The target is a response regulator receiver protein from Bacteroidota.

Target sequence: MNTGKDNKSNVCVAVIDDNAQLRDMSVKQLEKSGYTVLFQTGNGQEALQKLKEHGGWPDVCIIEEDFATAKVLLKKHPDLKVLISSTEDDTERVRDVLKAGVSGYVLKFSDPEELVTAIRALSENKKYFSVGISGIVTEYFKNQS
Starting binder, the first reference: MSKEYQEVLERFKKLMKKLGIPKKKRKKAYKALKKELNGPFGENVYKVASKYLKNPDKEKVEFYIDYMIILNQ

Structure prediction before any mutation:
């Protein structure tokens, strides 16, 4: 049972991932780490439907590969913290999701525990970007000024 | 694959055996790790495997190898 400090990790997350086995593993890892999984879906359309249902919005929405869903969600709810999980490290593709306003980006095939760390950072209003794309991120934000 | 990466792979195989992970799962994990060490994310896999060699934890190693096996299905 969690104590009062772990209840501050009362962070609600949603997981959108079309790979059911990886999604199940992620959900179990997140719940074991003290996060509440508000819902999980296999695609963006289901996620949008779940968000219309009452019961609150997630603090962080983890989206596997689906940049289009991330853009739609951020357009409708600009304060939503969106975390991308992807194998994509191409400069233009990463720039595109940064332009949409994602709060974090983790590379697959890195440490799966990185997801837990990223969500904690996002819940504290920080950004989180995997080391493998940090150069792209730095360049992007320099050019915004 | 580099000699350094092959050495990490073999050390990780020994770690899985020491942790009591069943032989069938160790074979699947070895195959997945070898494939990804030879792939475009090989350095990432090398770093994570090295982390677990330095600080072994059965539960975390089991999660990681399940993750790697599923990613390679």
């Amino acid at each position: 049972m969690n104590t009062g400090k772990d209840n501050k990790s009362n962070v609600c997350v949603a997981v959108i991932d079309d790979n059911a086995q990886l999604r199940d593993m992620s959900v179990k890892q997140l719940e074991k780490s003290g996060y509440t999984v508000l819902f999980q879906t296999g695609n963006g359309q289901e996620a949008l439907q779940k968000l219309k249902e009452h019961g609150g919005w997630p603090d962080v929405c983890i989206i596997e590969e689906d940049f289009a869903t991330a853009k739609v969600l951020l357009k409708k709810h600009p304060d939503l913290k969106v975390l991308i999980s992807s194998t994509e490290d191409d400069t233009e593709r990463v720039r595109d999701v940064l332009k949409a306003g994602v709060s974090g980006y983790v590379l697959k095939f890195s440490d799966p525990e990185e997801l837990v760390t990223a969500i904690r950072a996002l819940s504290e209003n920080k950004k989180y970007f995997s080391v493998g794309i940090s150069g792209i991120v730095t360049e992007y934000f320099k050019n915004q000024s | 694959m580099s000699k350094e990466y092959q050495e990490v792979l073999e050390r990780f195989k020994k770690l899985m055996k020491k942790l009591g992970i069943p032989k069938k799962k160790r074979k699947k994990a070895y195959k997945a790790l070898k494939k990804e060490l030879n792939g475009p994310f090989g350095e990432n896999v090398y770093k994570v495997a090295s982390k677990y060699l330095k600080n072994p934890d059965k539960e975390k190693v089991e999660f990681y190898i399940d993750y790697m096996i599923i990613l390679n299905q």

All structures and binding effects described here were computed, not measured, so experiments might show something different.

## Mutant 1: I70V

Comment attached to I70V: predicted to help binding. The mutant became the new reference.

Ile70 sat on the binder's helix 4, against target residues Gln21, Leu22 and Met25. Val70 kept Gln21 and Leu22 but lost Met25, as might be expected of a shorter side chain. Elsewhere, the binder's Tyr67 gained a contact with target Lys108. The lost contact would not by itself suggest a gain, so the contacts left the result largely unexplained.

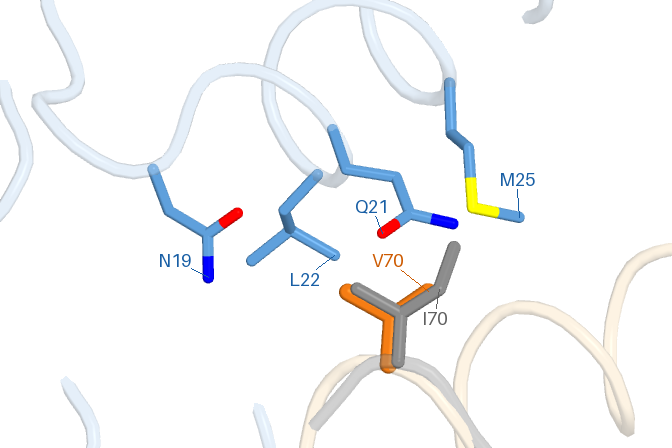
Close-up of I70V with target residues Asn19, Gln21, Leu22 and Met25; the old side chain is gray, the new one orange and the target's residues blue. These views use one predicted model apiece and draw its polar contacts as dashes; the description keeps to bonds found in a majority of the models.

## Mutant 2: E59V and Q73D

With E59V and Q73D on board, the binder's engagement with the target was predicted to be severely impaired. The reference stayed as it was.

Glu59, on helix 4, formed a salt bridge with target Lys32. Gln73, at the binder's C-terminal end, made only marginal contact with target Gln21. The mutant gave no reliable model of the complex, so its new contacts could not be read. Valine carries no charge and could not have paired with Lys32, which probably contributed. The share due to Q73D was not separated.

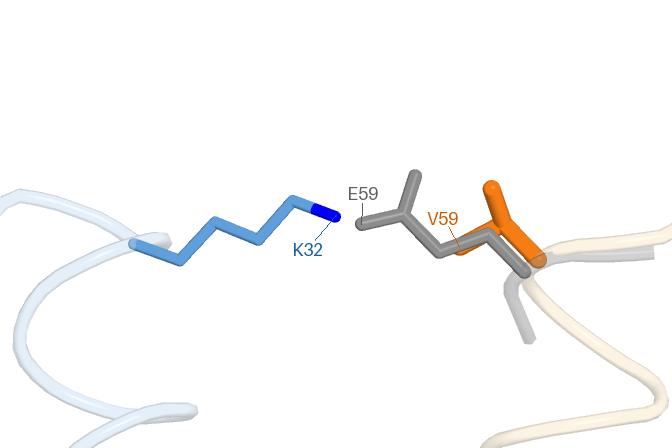
Close-up of E59V, laid onto the earlier design's pose, with target residue Lys32.

## Mutant 3: F41K

For binding to the target, F41K was predicted to be strongly harmful. It was not carried forward.

Phe41 lay in the loop before helix 3, against target residues Asp89, Leu107 and Phe109. Lysine gave up the aromatic ring but brought a positive charge close to the acidic Asp89, so a favorable pairing was conceivable. The model of this mutant was too uncertain to show whether one formed, and the contacts did not explain the size of the drop.

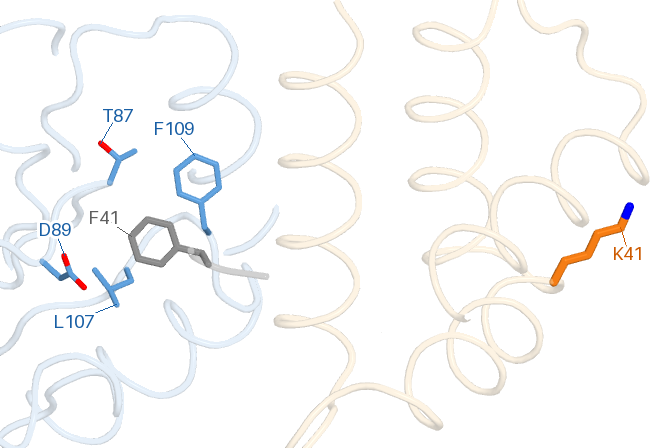
Close-up of F41K, laid onto the earlier design's pose, with target residues Thr87, Asp89, Leu107 and Phe109.

## Mutant 4: A49I and V70I

Comment attached to A49I and V70I: together, predicted to help binding. Both were kept in the new reference.

V70I restored the isoleucine of the starting binder, and with it the contact with target Met25, alongside Gln21 and Leu22. Position 49, on helix 3, had no steady contact with the target before or after the change. The extra bulk of isoleucine at position 70 may have helped, but valine had also ranked better there earlier. The pair was not split, so neither mutation could be credited.

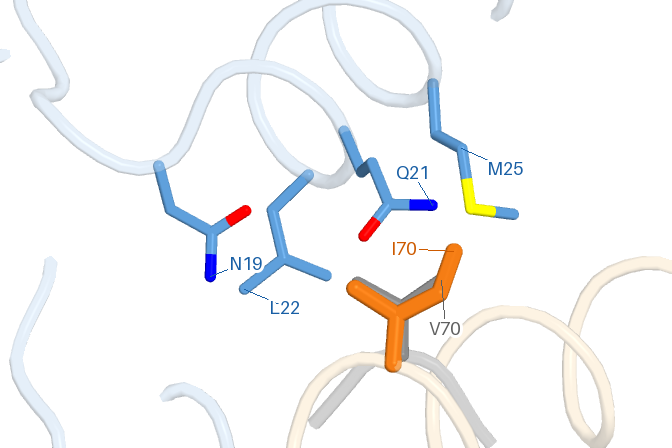
Close-up of V70I with target residues Asn19, Gln21, Leu22 and Met25.

## Mutant 5: G42A and N44L

With G42A and N44L in place, the binder's engagement with the target was predicted to be enhanced. This mutant became the reference.

Both positions were at the start of helix 3. Residue 42 touched nothing steadily in either version. Asn44 had a hydrogen bond to target Ser110, which Leu44 exchanged for contact with target Leu107. Pairing two greasy side chains probably suited this spot. Nearby, the binder's Tyr52 gained a hydrogen bond to target Asp111, while Tyr67 gained Met25 and lost its hydrogen bond to the backbone of Lys108. The two mutations were not tested apart.

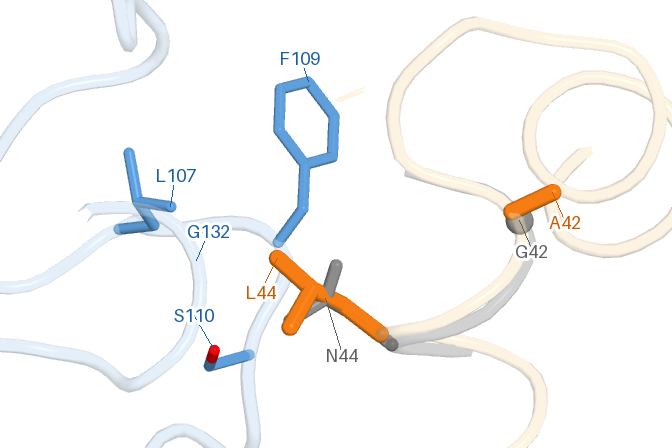
Close-up of N44L and G42A with target residues Leu107, Phe109, Ser110 and Gly132.

## Mutant 6: K18E and Y67K

For binding to the target, K18E and Y67K were predicted to be inconsequential as a pair. The reference was left unchanged.

Residue 18, on helix 1, had no steady target contact with either side chain. Tyr67, on helix 4, had rested against target residues Leu22, Met25 and Pro112; Lys67 touched only Lys108. The binder's Met68 gained contact with Phe109, while Tyr52 lost its hydrogen bond to Asp111. Losing three contacts at position 67 might have been expected to cost more, and the contacts did not show what made up for it.

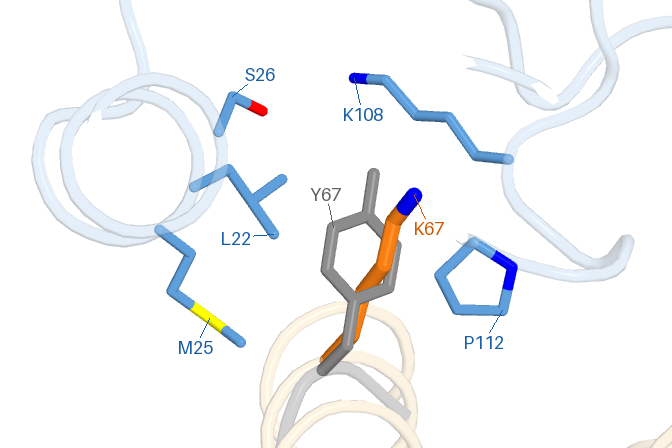
Close-up of Y67K with target residues Leu22, Met25, Ser26, Lys108 and Pro112.

## Mutant 7: F63S and L71F

Comment attached to F63S and L71F: together, predicted to hurt binding badly. Neither was carried forward.

Both residues were on helix 4. Phe63 filled a site formed by target residues Met25, Gln29 and Pro112, and Leu71 sat against Lys108 and Phe109. No dependable model came out for the mutant. Serine is small and polar, so it probably could not replace the broad hydrophobic surface of Phe63. Whether L71F added to the damage was not resolved.

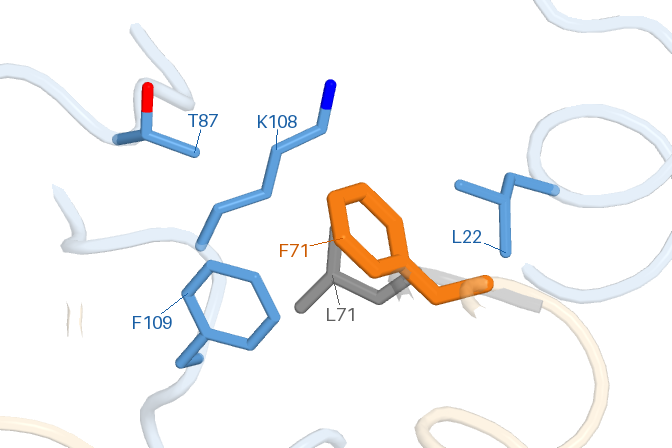
Close-up of L71F with target residues Leu22, Thr87, Lys108 and Phe109.

## Mutant 8: Y52R

With Y52R, the binder's engagement with the target was predicted to be enhanced. Arg52 entered the reference.

Tyr52, on helix 3, had a single hydrogen bond to target Asp111. Arg52 formed salt bridges with both Asp111 and Glu113. A positive charge facing two acidic residues was the likely reason for the gain, and since this was the only mutation, the effect belonged to position 52.

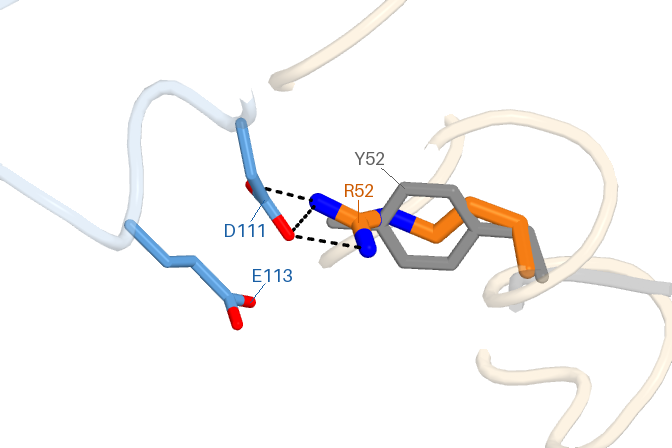
Close-up of Y52R with target residues Asp111 and Glu113.

## Mutant 9: M68Y

For binding to the target, M68Y was predicted to be strongly harmful. The reference kept its methionine.

Met68, on helix 4, made only slight contact with target Phe109, so little direct contact was at stake. The mutant had no trustworthy model. The bulkier, more rigid tyrosine may not have fitted there, but the contacts could not confirm it.

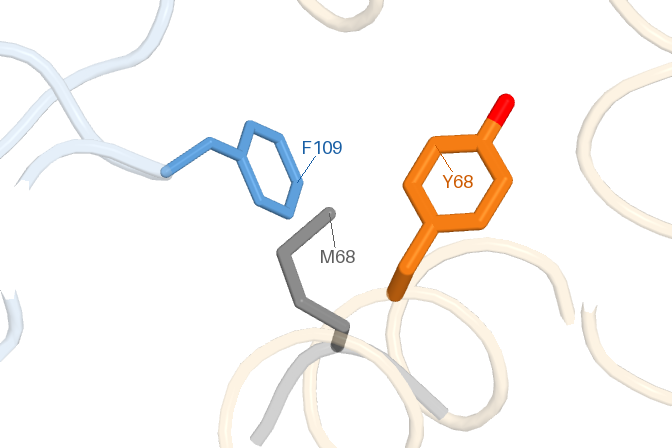
Close-up of M68Y with target residue Phe109.

## Mutant 10: K51R and R52Y

Comment attached to K51R and R52Y: together, predicted to hurt binding. The reference remained in place.

In the reference, Lys51 and Arg52, neighbors on helix 3, each formed salt bridges with target Asp111 and Glu113. Arg51 kept only the one to Asp111. Tyr52 had a hydrogen bond and packing contact with Asp111 but nothing to Glu113. The binder's Tyr64 also moved into contact with Asp111. Removing one positive charge beside two acids probably weakened the pairing, in line with the gain seen for Y52R.

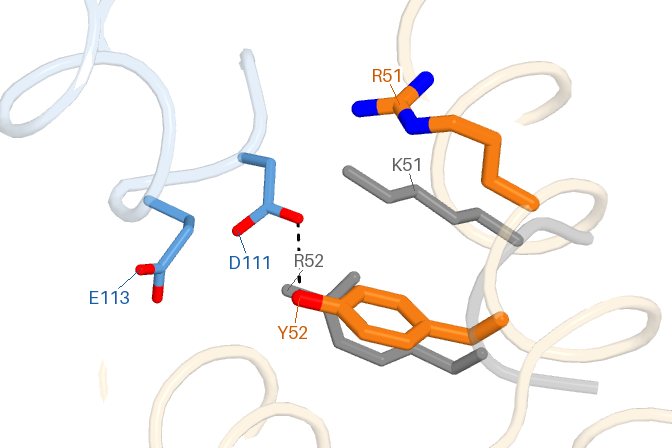
Close-up of R52Y and K51R with target residues Asp111 and Glu113.

## Mutant 11: F41D and E59T

With F41D and E59T, the binder's engagement with the target was predicted to be severely impaired. Neither was kept.

Asp41 held on to Phe109 but lost the loop residue's contacts with Asp89 and Leu107. Thr59 lost the salt bridge to target Lys32. Lys51 and Arg52 also lost their salt bridges to Glu113, although Leu44, Val45 and Met68 gained contact with Phe109. A negative charge near Asp89 and a lost one near Lys32 were both likely to be unfavorable; their shares could not be told apart.

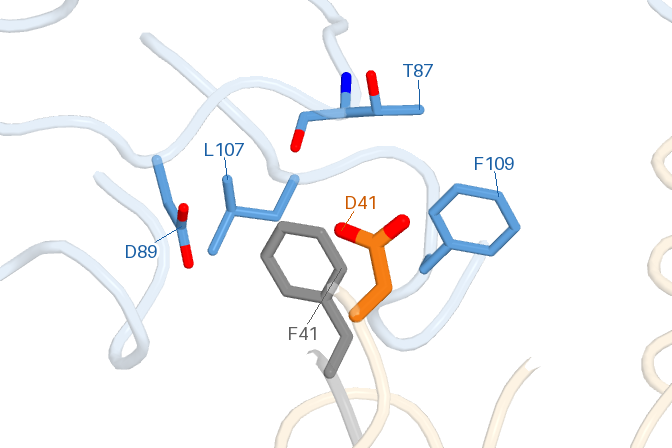
Close-up of F41D with target residues Thr87, Asp89, Leu107 and Phe109.

## Mutant 12: V48Y

For binding to the target, V48Y was predicted to be inconsequential. It was not carried forward.

Val48, on helix 3, lay against target Ser110 and Asp111. Tyr48 touched Asp111 and Pro112 instead. Leu44 gained Phe109 and Ser110, and Tyr67 gained Lys108, but Arg52 lost both its salt bridges and Lys51 lost its one to Glu113. New packing may have offset the lost charge pairs.

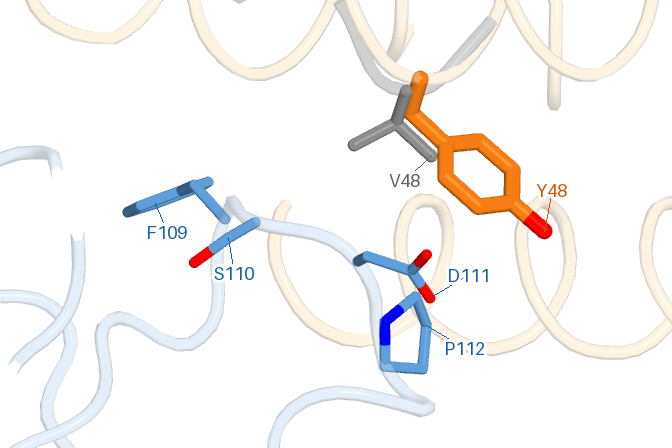
Close-up of V48Y with target residues Phe109, Ser110, Asp111 and Pro112.

## Mutant 13: L44P and I49M

Comment attached to L44P and I49M: together, predicted to hurt binding. The reference stayed the same.

Leu44 had packed against target Leu107. Pro44 lost that contact and only grazed Phe109 and Ser110. Residue 49 had no steady target contact either way. Tyr67 gained contact with Lys108, including a hydrogen bond to its backbone. The loss of the Leu44 contact was a plausible cause, though I49M was not ruled out.

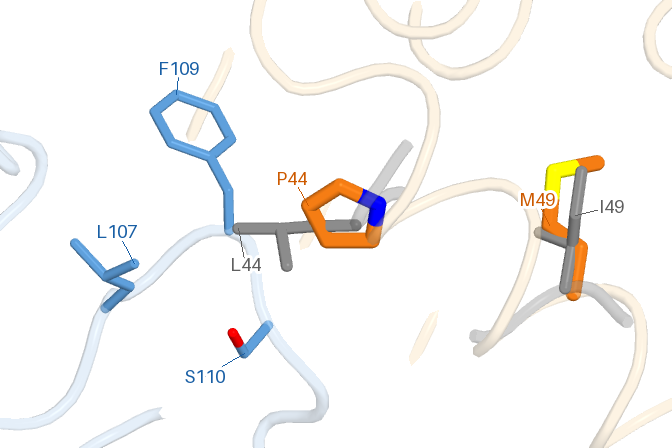
Close-up of L44P and I49M with target residues Leu107, Phe109 and Ser110.

## Mutant 14: E36N and F41K

With E36N and F41K together, the binder's engagement with the target was predicted to be enhanced. Both mutations passed into the reference.

Asn36, on helix 2, kept Glu36's contact with target Phe109. Lys41 formed a salt bridge with Asp89 and a hydrogen bond to the backbone of Thr87, and still touched Phe109. Leu44 and Met68 gained Phe109 as well, while Lys51 lost its salt bridge to Glu113. The opposite charges at Lys41 and Asp89 probably helped. F41K alone had done very poorly in an earlier reference, so its value seemed to depend on context, whether E36N or the changes made in between.

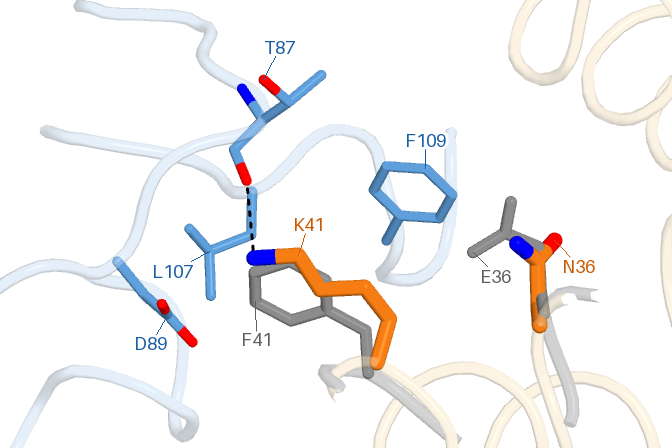
Close-up of F41K and E36N with target residues Thr87, Asp89, Leu107 and Phe109.

## Mutant 15: V48L and F63N

For binding to the target, V48L and F63N were predicted to be strongly harmful as a pair. The reference was retained.

Leu48 kept Val48's contacts with Ser110 and Asp111. Asn63 was left with only faint contact with Met25, Gln29 and Pro112. Leu44 lost Leu107 and Lys60 lost its salt bridge to Glu113, while Lys51 gained one there. The small polar side chain at position 63 was the likelier cause, as with F63S, but again the mutation was not tested alone.

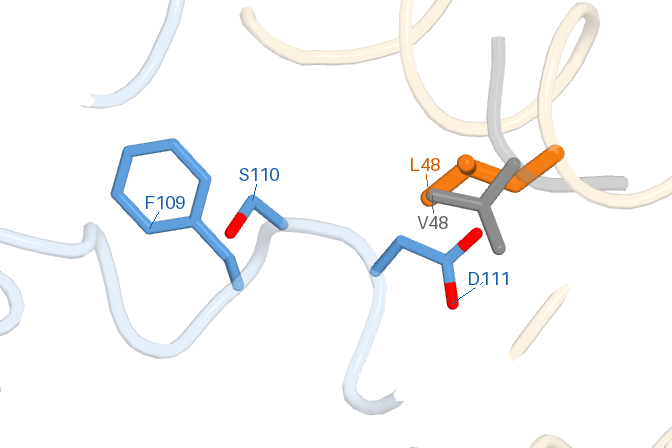
Close-up of V48L with target residues Phe109, Ser110 and Asp111.

## Mutant 16: V48Y and R52A

Comment attached to V48Y and R52A: together, predicted to hurt binding badly. The reference was not replaced.

Tyr48 touched only target Asp111, and Ala52 had no steady contact, so the salt bridges to Asp111 and Glu113 were gone. V48Y alone had been neutral in an earlier reference, which pointed to the loss of arginine's charge. The case was not closed, because that earlier model had also lost Arg52's salt bridges without a drop in rank.

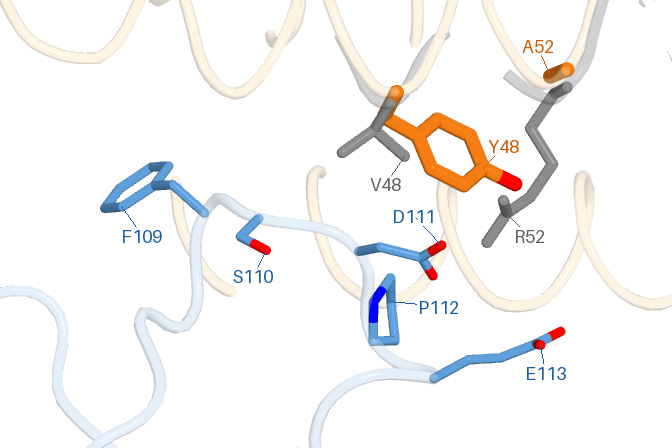
Close-up of V48Y and R52A with target residues Phe109, Ser110, Asp111, Pro112 and Glu113.

## Best design

The overall best was the mutant carrying E36N and F41K, predicted to bind far better than the starting binder. It also kept G42A, N44L, A49I and Y52R, with position 70 back to isoleucine.

Final binder sequence: MSKEYQEVLERFKKLMKKLGIPKKKRKKAYKALKKNLNGPKAELVYKVISKRLKNPDKEKVEFYIDYMIILNQ

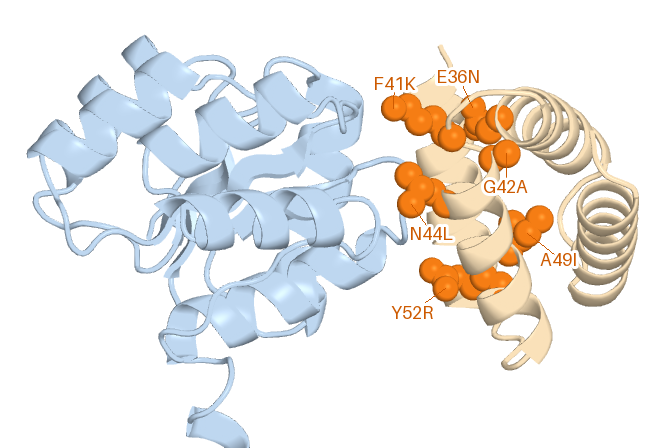
The whole final complex, with the target in pale blue, the binder in pale orange and the side chains that differ from the start as orange spheres.

## What this target wants from a binder

The predictions favored a greasy helix 4 against target residues Leu22, Met25, Phe109 and Pro112. Phe63 looked central: both small polar replacements came with large losses, though never alone. Position 70 accepted valine or isoleucine. Met68 was best left alone, since tyrosine by itself was strongly unfavorable. Tyr67 made many contacts, yet lysine there, alongside K18E, cost nothing overall.

On helix 3, the acidic pair Asp111 and Glu113 favored positive side chains. Arginine at position 52 had the clearest support, with Lys51 and Lys60 adding charge nearby. Leucine suited position 44 beside Leu107, and proline there was best avoided. Position 48 tolerated tyrosine, at least on its own.

Lys32 favored a negative partner, and Glu59 supplied it; both mutants without it fared much worse, each with a second mutation present. Near Asp89, an acid at position 41 was best avoided. Lysine there was favored only in the later reference together with E36N, so it should be tried in that setting rather than as a general rule.